# Refining a nanobody against a HigA family antidote protein

The target is a bacterial addiction module antidote protein of the HigA family.

Target sequence: MRKKRLEAIHPGEVLLEEFLKPMDLSQNRLALDISVPPRRINEIVLGKRSITADTALRLSAYFGTSARFWMGLQSQYDLDVKAAELGNRLTREVNPRENANRKDGRRPGRKQQVA

Starting nanobody sequence: QVQLVESGGALVQPGGSLRLSCAASGFTVSKAYMRWYRQAPGKEREWVAAITAFGGRPTYEDSVKGRFTISRDDARNTVYLQMNSLKPEDTAVYYCAALVFYESGGGLGVSPSLHWGQGTQVTVSS

Predicted complex (target, then binder):
């Protein structure tokens, strides 16, 4: 089924491999049971659709996870994909606040600290 | 803290075998979706194999099916990649990765996190 797995792990892969397959639960049955269109589940499993808060709440109610579990998977995926896309650009283009506050020997007047 | 340490990489002749190990600490391997990746010189990192947290079910990239086996030893908290019938095309740095579903305590309700090891070099050459 999977032709190529990206370095980042889409939440749909987790839904399929850790939940649906072990439970012998079809995508259509899941969609019916949580009252969403089957296409939404299929696209999530294929990695073509993000898990939204609405979907996360429905999945959490159905499987007994927290909604934060599903949102966390999506957040991790989004960060992994963007980090790979940016590569070295992040360090070249962003000057950390600690460096920006360090000017010509002047001490930062922070209340402290900014992280 | 989560750590993954790969070992077992070596120089081997074509047709040979190696077993890679990924020793985990800071989480239980049965609570993570574990994957092996590899990166050949000049190429992007590519997925090789995965093993699920629940049920320990393996999956493989097509080019390694039948030659590589991923397995898990829960007592040693270690994931393995047995590599047989090695080819020059398998030359790469091999990385273990873990999508940890919970960093302690074992519940599915905490933000998952993705972690990588530092890699181990496998070279297949005459």
């Amino acid at each position: 089924m999977r032709k190529k797995r990206l370095e980042a792990i889409h939440p749909g892969e987790v839904l399929l491999e850790e939940f649906l397959k072990p439970m012998d639960l079809s995508q259509n049955r899941l969609a019916l049971d949580i009252s969403v269109p089957p296409r939404r589940i299929n696209e999530i499993v294929l990695g073509k659709r993000s898990i939204t808060a609405d979907t996360a709440l429905r999945l959490s109610a159905y499987f007994g996870t927290s909604a934060r579990f599903w949102m966390g998977l999506q957040s991790q995926y989004d960060l992994d994909v963007k980090a790979a896309e940016l590569g070295n650009r992040l360090t070249r283009e962003v000057n950390p606040r600690e460096n920006a506050n360090r000017k010509d020997g002047r001490r930062p007047g922070r209340k402290q600290q900014v992280a | 803290q989560v750590q993954l340490v790969e070992s077992g990489g070596a120089l081997v002749q074509p047709g040979g075998s190696l077993r890679l190990s990924c020793a985990a600490s800071g989480f239980t391997v049965s609570k993570a979706y574990m994957r092996w990746y590899r990166q050949a010189p000049g190429k992007e990192r590519e997925w090789v194999a995965a093993i699920t947290a629940f049920g320990g079910r393996p999956t493989y990239e097509d080019s390694v099916k039948g030659r590589f086996t991923i397995s898990r030893d829960d007592a040693r908290n270690t994931v393995y990649l047995q590599m047989n019938s090695l080819k020059p095309e398998d030359t790469a740095v091999y990385y273990c990765a873990a999508l940890v579903f919970y960093e302690s305590g074992g519940g599915l309700g905490v933000s998952p996190s993705l972690h990588w090891g530092q890699g181990t070099q496998v070279t297949v050459s005459s």

All structures and binding outcomes here are computer predictions, not measurements.

## CDR1 and the surface around target I9

Design 1 makes the substitution Y33→V in CDR1 (residues are numbered sequentially along each chain, not by an antibody scheme). The binder's Y33 hydrogen bonds to target R5 and E13 and rests against I9, E13 and E18. Compared with the starting nanobody, which serves as the baseline, the modelled interaction gets far weaker. No reliable bound structure emerges, but valine is probably too short to fill the tyrosine's place, and it has no hydroxyl.

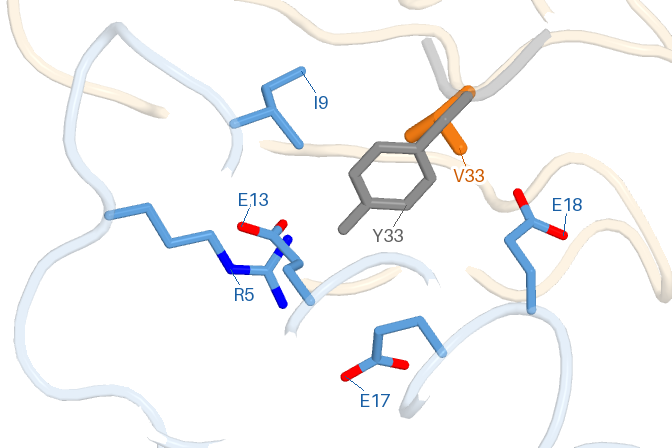
Y33→V is laid onto the baseline pose, with the old side chain in gray, the new one in orange and target R5, I9, E13, E17 and E18 in blue. Here and below, any dashes link polar atoms that lie close in one sampled model; only those that persist from model to model count as bonds in the text.

Design 2 replaces the same tyrosine with a larger aromatic residue, Y33→W. It is predicted to bind more weakly than the baseline. Tryptophan touches target I9, E13, V14 and E17 but makes neither of the tyrosine's hydrogen bonds, and binder R35 and Y37 each lose a bond to the target backbone. A large ring seems to preserve the packing while disturbing the polar network around it.

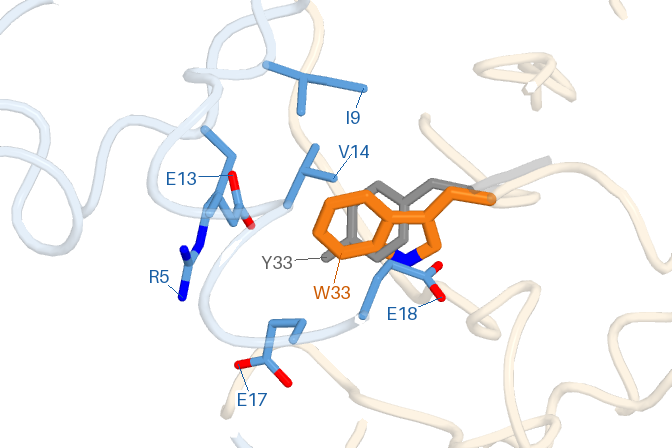
Y33→W is shown among target R5, I9, E13, V14, E17 and E18.

Design 3 combines F54→H + L99→F. In CDR2, F54 lies against target E18 and bonds to it through the binder backbone, while L99 in CDR3 contacts target I9 and L73. The modelled interaction weakens, so the baseline stays. H54 keeps the backbone bond and now meets target P22, and F99 has the same partners as the leucine. Binder Y33, however, trades its bonds to target R5 and the E13 side chain for bonds to E18 and the E13 backbone. That rearrangement may be the cost, though it cannot be assigned to either substitution.

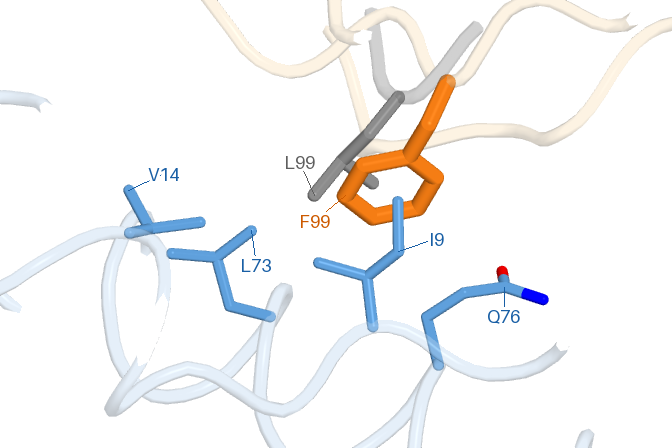
L99→F is shown beside target I9, V14, L73 and Q76.

## CDR3 along target S66 to Q76

Design 4 introduces S113→P in CDR3, where the serine only grazes target Q76. This nanobody is predicted to bind more tightly and becomes the baseline. Proline makes equally little contact, and the changes appear elsewhere. Binder V110 settles against target F69, while binder P112 leaves target F69, G72 and L73. Binder R35 gains a bond to the backbone of target E7, and binder E46 forms a salt bridge with target K4. Proline restricts the backbone, so it plausibly acts by reshaping the loop.

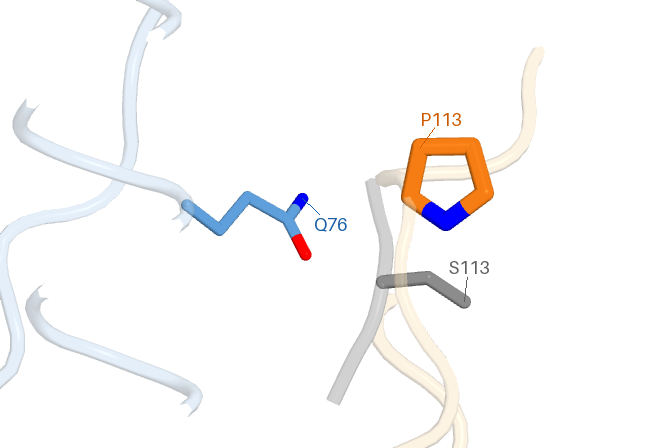
S113→P is shown next to target Q76.

Design 5 makes G109→D, at a CDR3 glycine that brushes target S66 and F69. The modelled interaction gets stronger, and the substitution is carried forward. D109 sits only loosely against target S66, R68 and F69. Binder G106 gains a backbone hydrogen bond with target S66, while the salt bridge to target K4 disappears. Replacing a flexible glycine may steady the loop, but these contacts do not establish a role for the new charge.

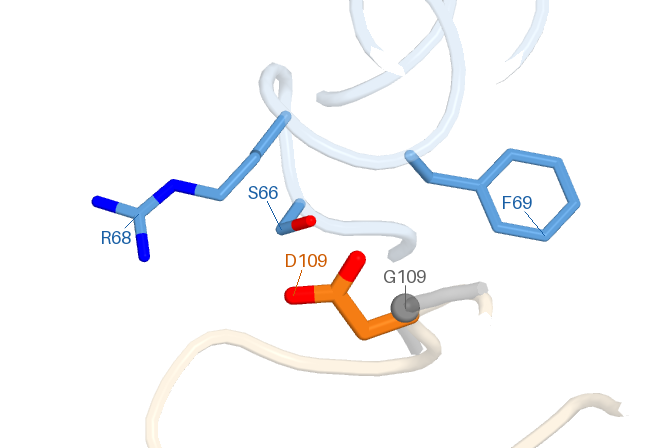
G109→D is shown with target S66, R68 and F69.

## Contacts across the three loops

Design 6 carries Y33→N + R57→K + L114→I. Binder Y33 still bonds to target R5 and E13. R57 in CDR2 forms a salt bridge with target E17, bonds to its backbone and lies against K21, while L114 in CDR3 touches target I9. Predicted binding is far weaker, and none of the substitutions is kept. There is no dependable structure from which to read new contacts. Losing the tyrosine is a likely cause, given design 1, but the other changes may contribute.

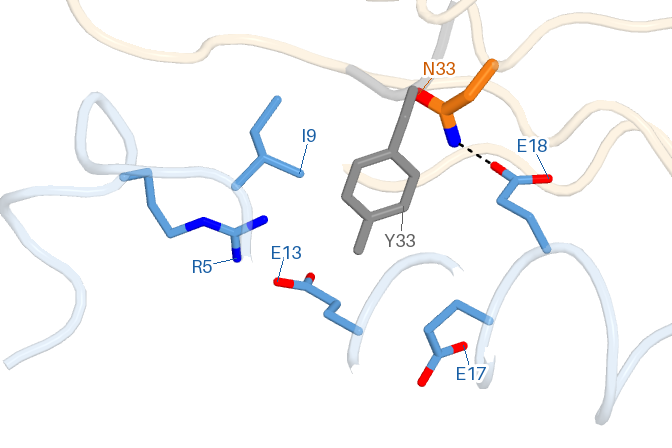
Y33→N is shown with target R5, I9, E13, E17 and E18.

Design 7 pairs F101→H + G106→F, both in CDR3. F101 lies against target E18 and F69, and G106 makes the backbone bond with target S66. The modelled interaction becomes much weaker, leaving the baseline unchanged. The nanobody cannot be placed with confidence, so any explanation is tentative. Histidine may be too polar beside target F69, or the loop may not accommodate a bulky ring in place of its glycine.

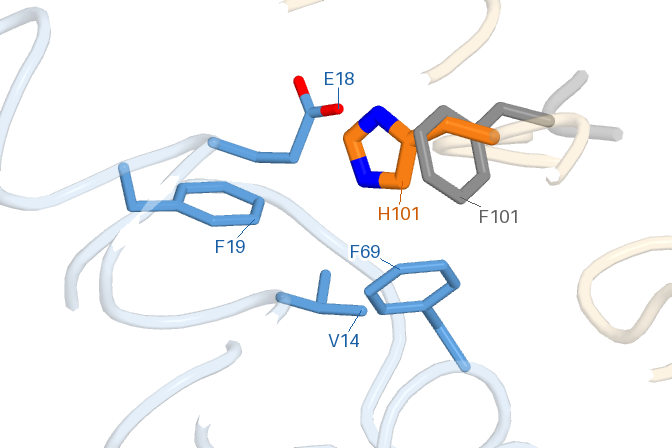
F101→H is shown among target V14, E18, F19 and F69.

Design 8 makes Y33→F + D109→S + L114→R. These replace the tyrosine bonded to target R5 and E13, the aspartate near target S66 and R68, and the leucine against target I9. The variant is predicted to bind far more weakly and is set aside. Its binding geometry is uncertain. Phenylalanine lacks the tyrosine's hydroxyl, and arginine brings a charge to a hydrophobic contact. Either could be costly, and an effect of the serine cannot be excluded.

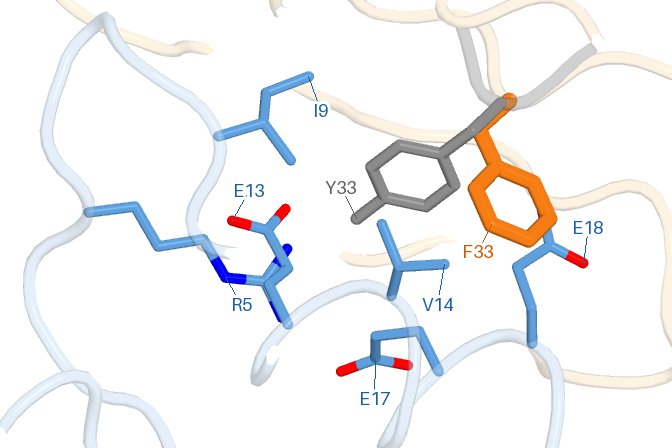
Y33→F is laid onto the baseline pose beside target R5, I9, E13, V14, E17 and E18.

## CDR2 beside target E17 to P22, and the CDR3 flank

Design 9 tests F54→I alone. In the current baseline, binder F54 touches target P22 and bonds through its own backbone to target E18. Predicted binding is essentially unchanged, and the baseline stands. Isoleucine keeps both contacts, and binder Y33 adds one with target E17. The aromatic ring appears dispensable, since another hydrophobic side chain can cover the proline and leave the backbone bond intact.

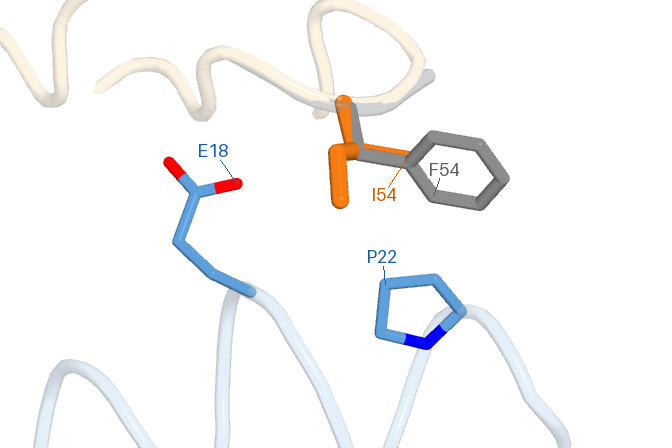
F54→I is shown with target E18 and P22.

Design 10 combines F54→I + S111→N + P113→Q. Binder F54 contacts target E18 and P22 as before. In CDR3, S111 has no lasting partner, and P113 just reaches target Q76. Together the substitutions strengthen the modelled interaction, and all three enter the baseline. I54 keeps the old contacts, and N111 remains without a steady partner. Q113 now lies against target Q76 and binder P112 regains target G72, although binder L108 loses a backbone bond to target S66. Since F54→I alone is neutral, the gain probably involves the CDR3 changes, which this design does not separate.

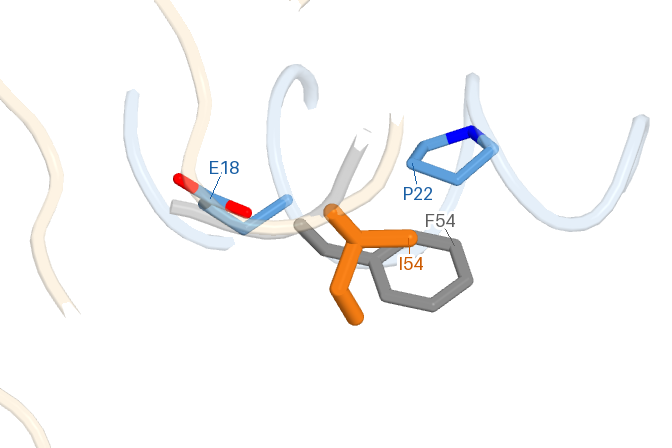
F54→I, one of this design's three substitutions, is shown beside target E18 and P22.

Design 11 makes R57→E + G107→K. Binder R57 pairs with target E17 but also sits close to the positive charge of target K21. G107 in CDR3 skims target G64, T65 and S66. The result is predicted to bind more tightly and becomes the baseline. E57 retains only a faint contact with target E17. K107 rests on target T65 and binder L108 gains contact with target F19, while binder G106 loses its bond to target S66. Relief of repulsion near K21 and better CDR3 packing are both possible reasons, and neither substitution can take sole credit.

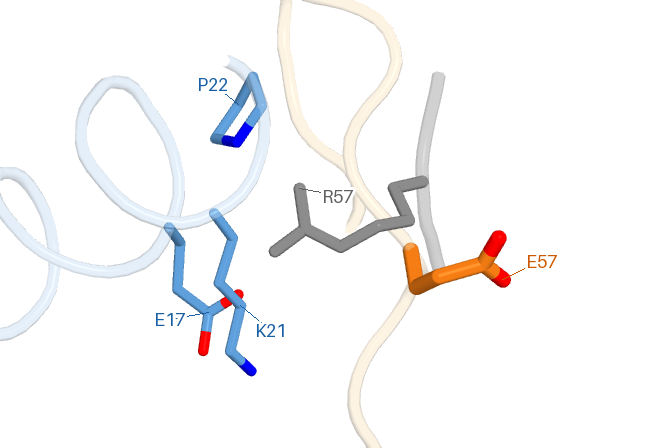
R57→E is shown near target E17, K21 and P22.

## CDR3 at the target's G64 to S66 loop and hydrophobic patch

Design 12 introduces D109→N. In this baseline, binder D109 hydrogen bonds to target S66 and forms a salt bridge with target R68. The modelled interaction stays about as strong, and the aspartate is retained. Asparagine keeps the hydrogen bond without the salt bridge, which suggests that the charge pair adds little.

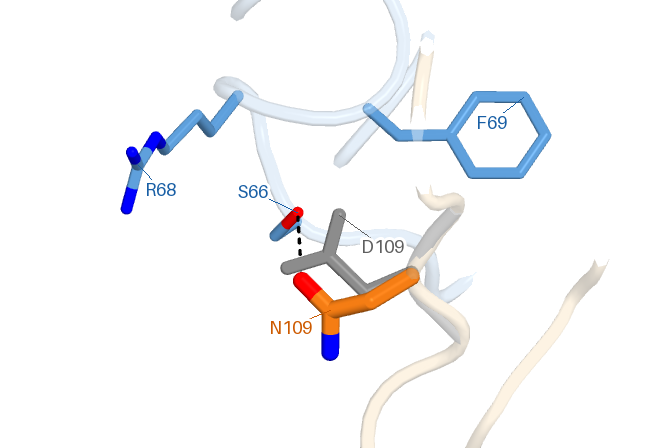
D109→N is shown with target S66, R68 and F69.

Design 13 pairs E57→K + L99→W. Binder E57 hardly meets target E17, whereas binder L99 fits against target I9 and L73. This variant is predicted to bind much more weakly and is dropped. K57 finds no stable partner. W99 keeps the leucine's contacts and adds target V14, but binder Y33 loses target I9, and binder R35 loses its bonds to the backbone of target L6 and E7. The large ring may crowd its neighbours, consistent with the shift of Y33 in design 3, though a positive charge near target K21 could also contribute.

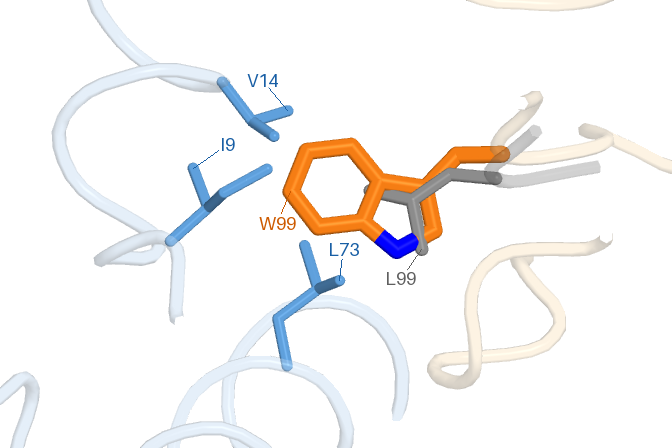
L99→W is shown against target I9, V14 and L73.

Design 14 makes D109→M, replacing the aspartate bonded to target S66 and R68 with a nonpolar residue. Little changes in predicted binding, and the baseline is kept. Methionine lies against target S66 and makes neither polar interaction. Taken with designs 5 and 12, this suggests that having a side chain here matters more than its charge.

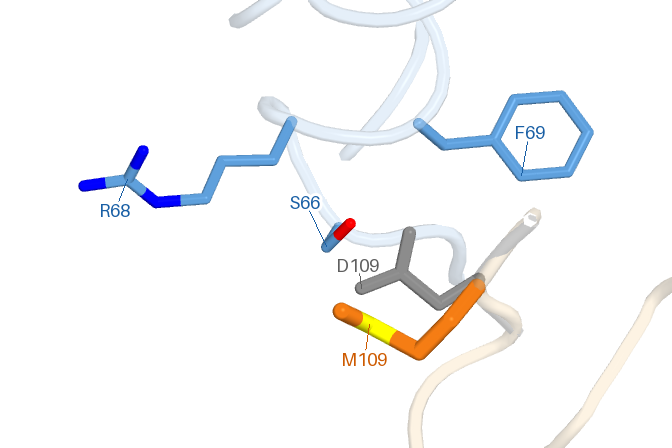
D109→M is shown beside target S66, R68 and F69.

Design 15 combines K107→L + Q113→S, at CDR3 positions that rest on target T65 and Q76, respectively. The modelled interaction is comparable to the baseline's, and neither substitution is adopted. L107 spreads over target G64, T65 and S66, S113 hydrogen bonds to target Q76, and binder D62 gains a salt bridge with target R2. The contacts do not explain why no gain follows. Both positions may be tolerant, or opposing effects may cancel.

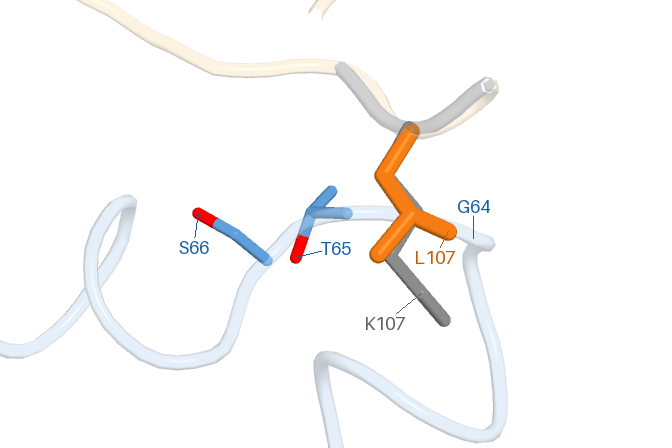
K107→L is shown with target G64, T65 and S66.

## The whole interface

The best design overall is design 11, which is predicted to bind far more tightly than the starting nanobody and has a confidently modelled interface. Relative to the start, it carries F54→I + R57→E + G107→K + G109→D + S111→N + S113→Q.

Final nanobody sequence: QVQLVESGGALVQPGGSLRLSCAASGFTVSKAYMRWYRQAPGKEREWVAAITAIGGEPTYEDSVKGRFTISRDDARNTVYLQMNSLKPEDTAVYYCAALVFYESGGKLDVNPQLHWGQGTQVTVSS

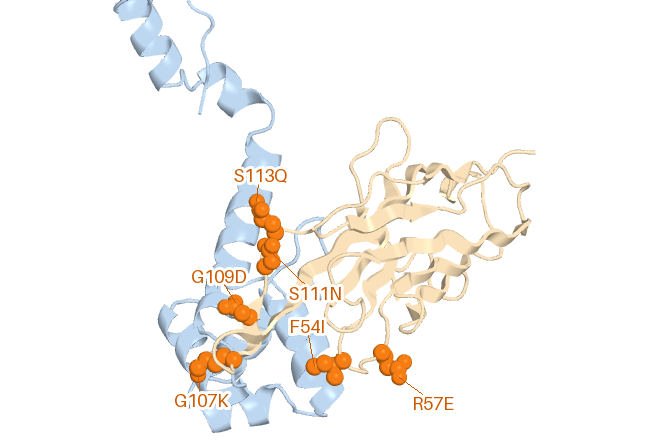
The final complex is shown with the target in pale blue, the binder in pale orange and the side chains that differ from the start as orange spheres.

The predictions favor keeping the binder's network around target R5 to E18 intact. Position 33 does best as tyrosine, which offers both a ring for packing and a hydroxyl for bonding. Beside it, binder R35 pairs with target E13 and bonds to the target backbone, while framework Y37, R45 and W116 surround target E7, although these four positions are untested. Hydrophobic binder residues L99, F101, L108, V110 and L114 cover target I9, F19, F69 and L73.

The predicted gains all involve CDR3 positions 107 to 113, facing target G64 to Q76. The favored designs have side chains in place of glycine at 107 and 109, with no evident need for charge, and a residue at 113 that reaches target Q76. In CDR2, position 54 accepts phenylalanine or isoleucine, and position 57 can give up its salt bridge. The predictions argue most directly against replacing Y33. They also caution against aromatic bulk at 99, histidine at 101, phenylalanine at 106 and arginine at 114, though each of those appears only alongside other substitutions.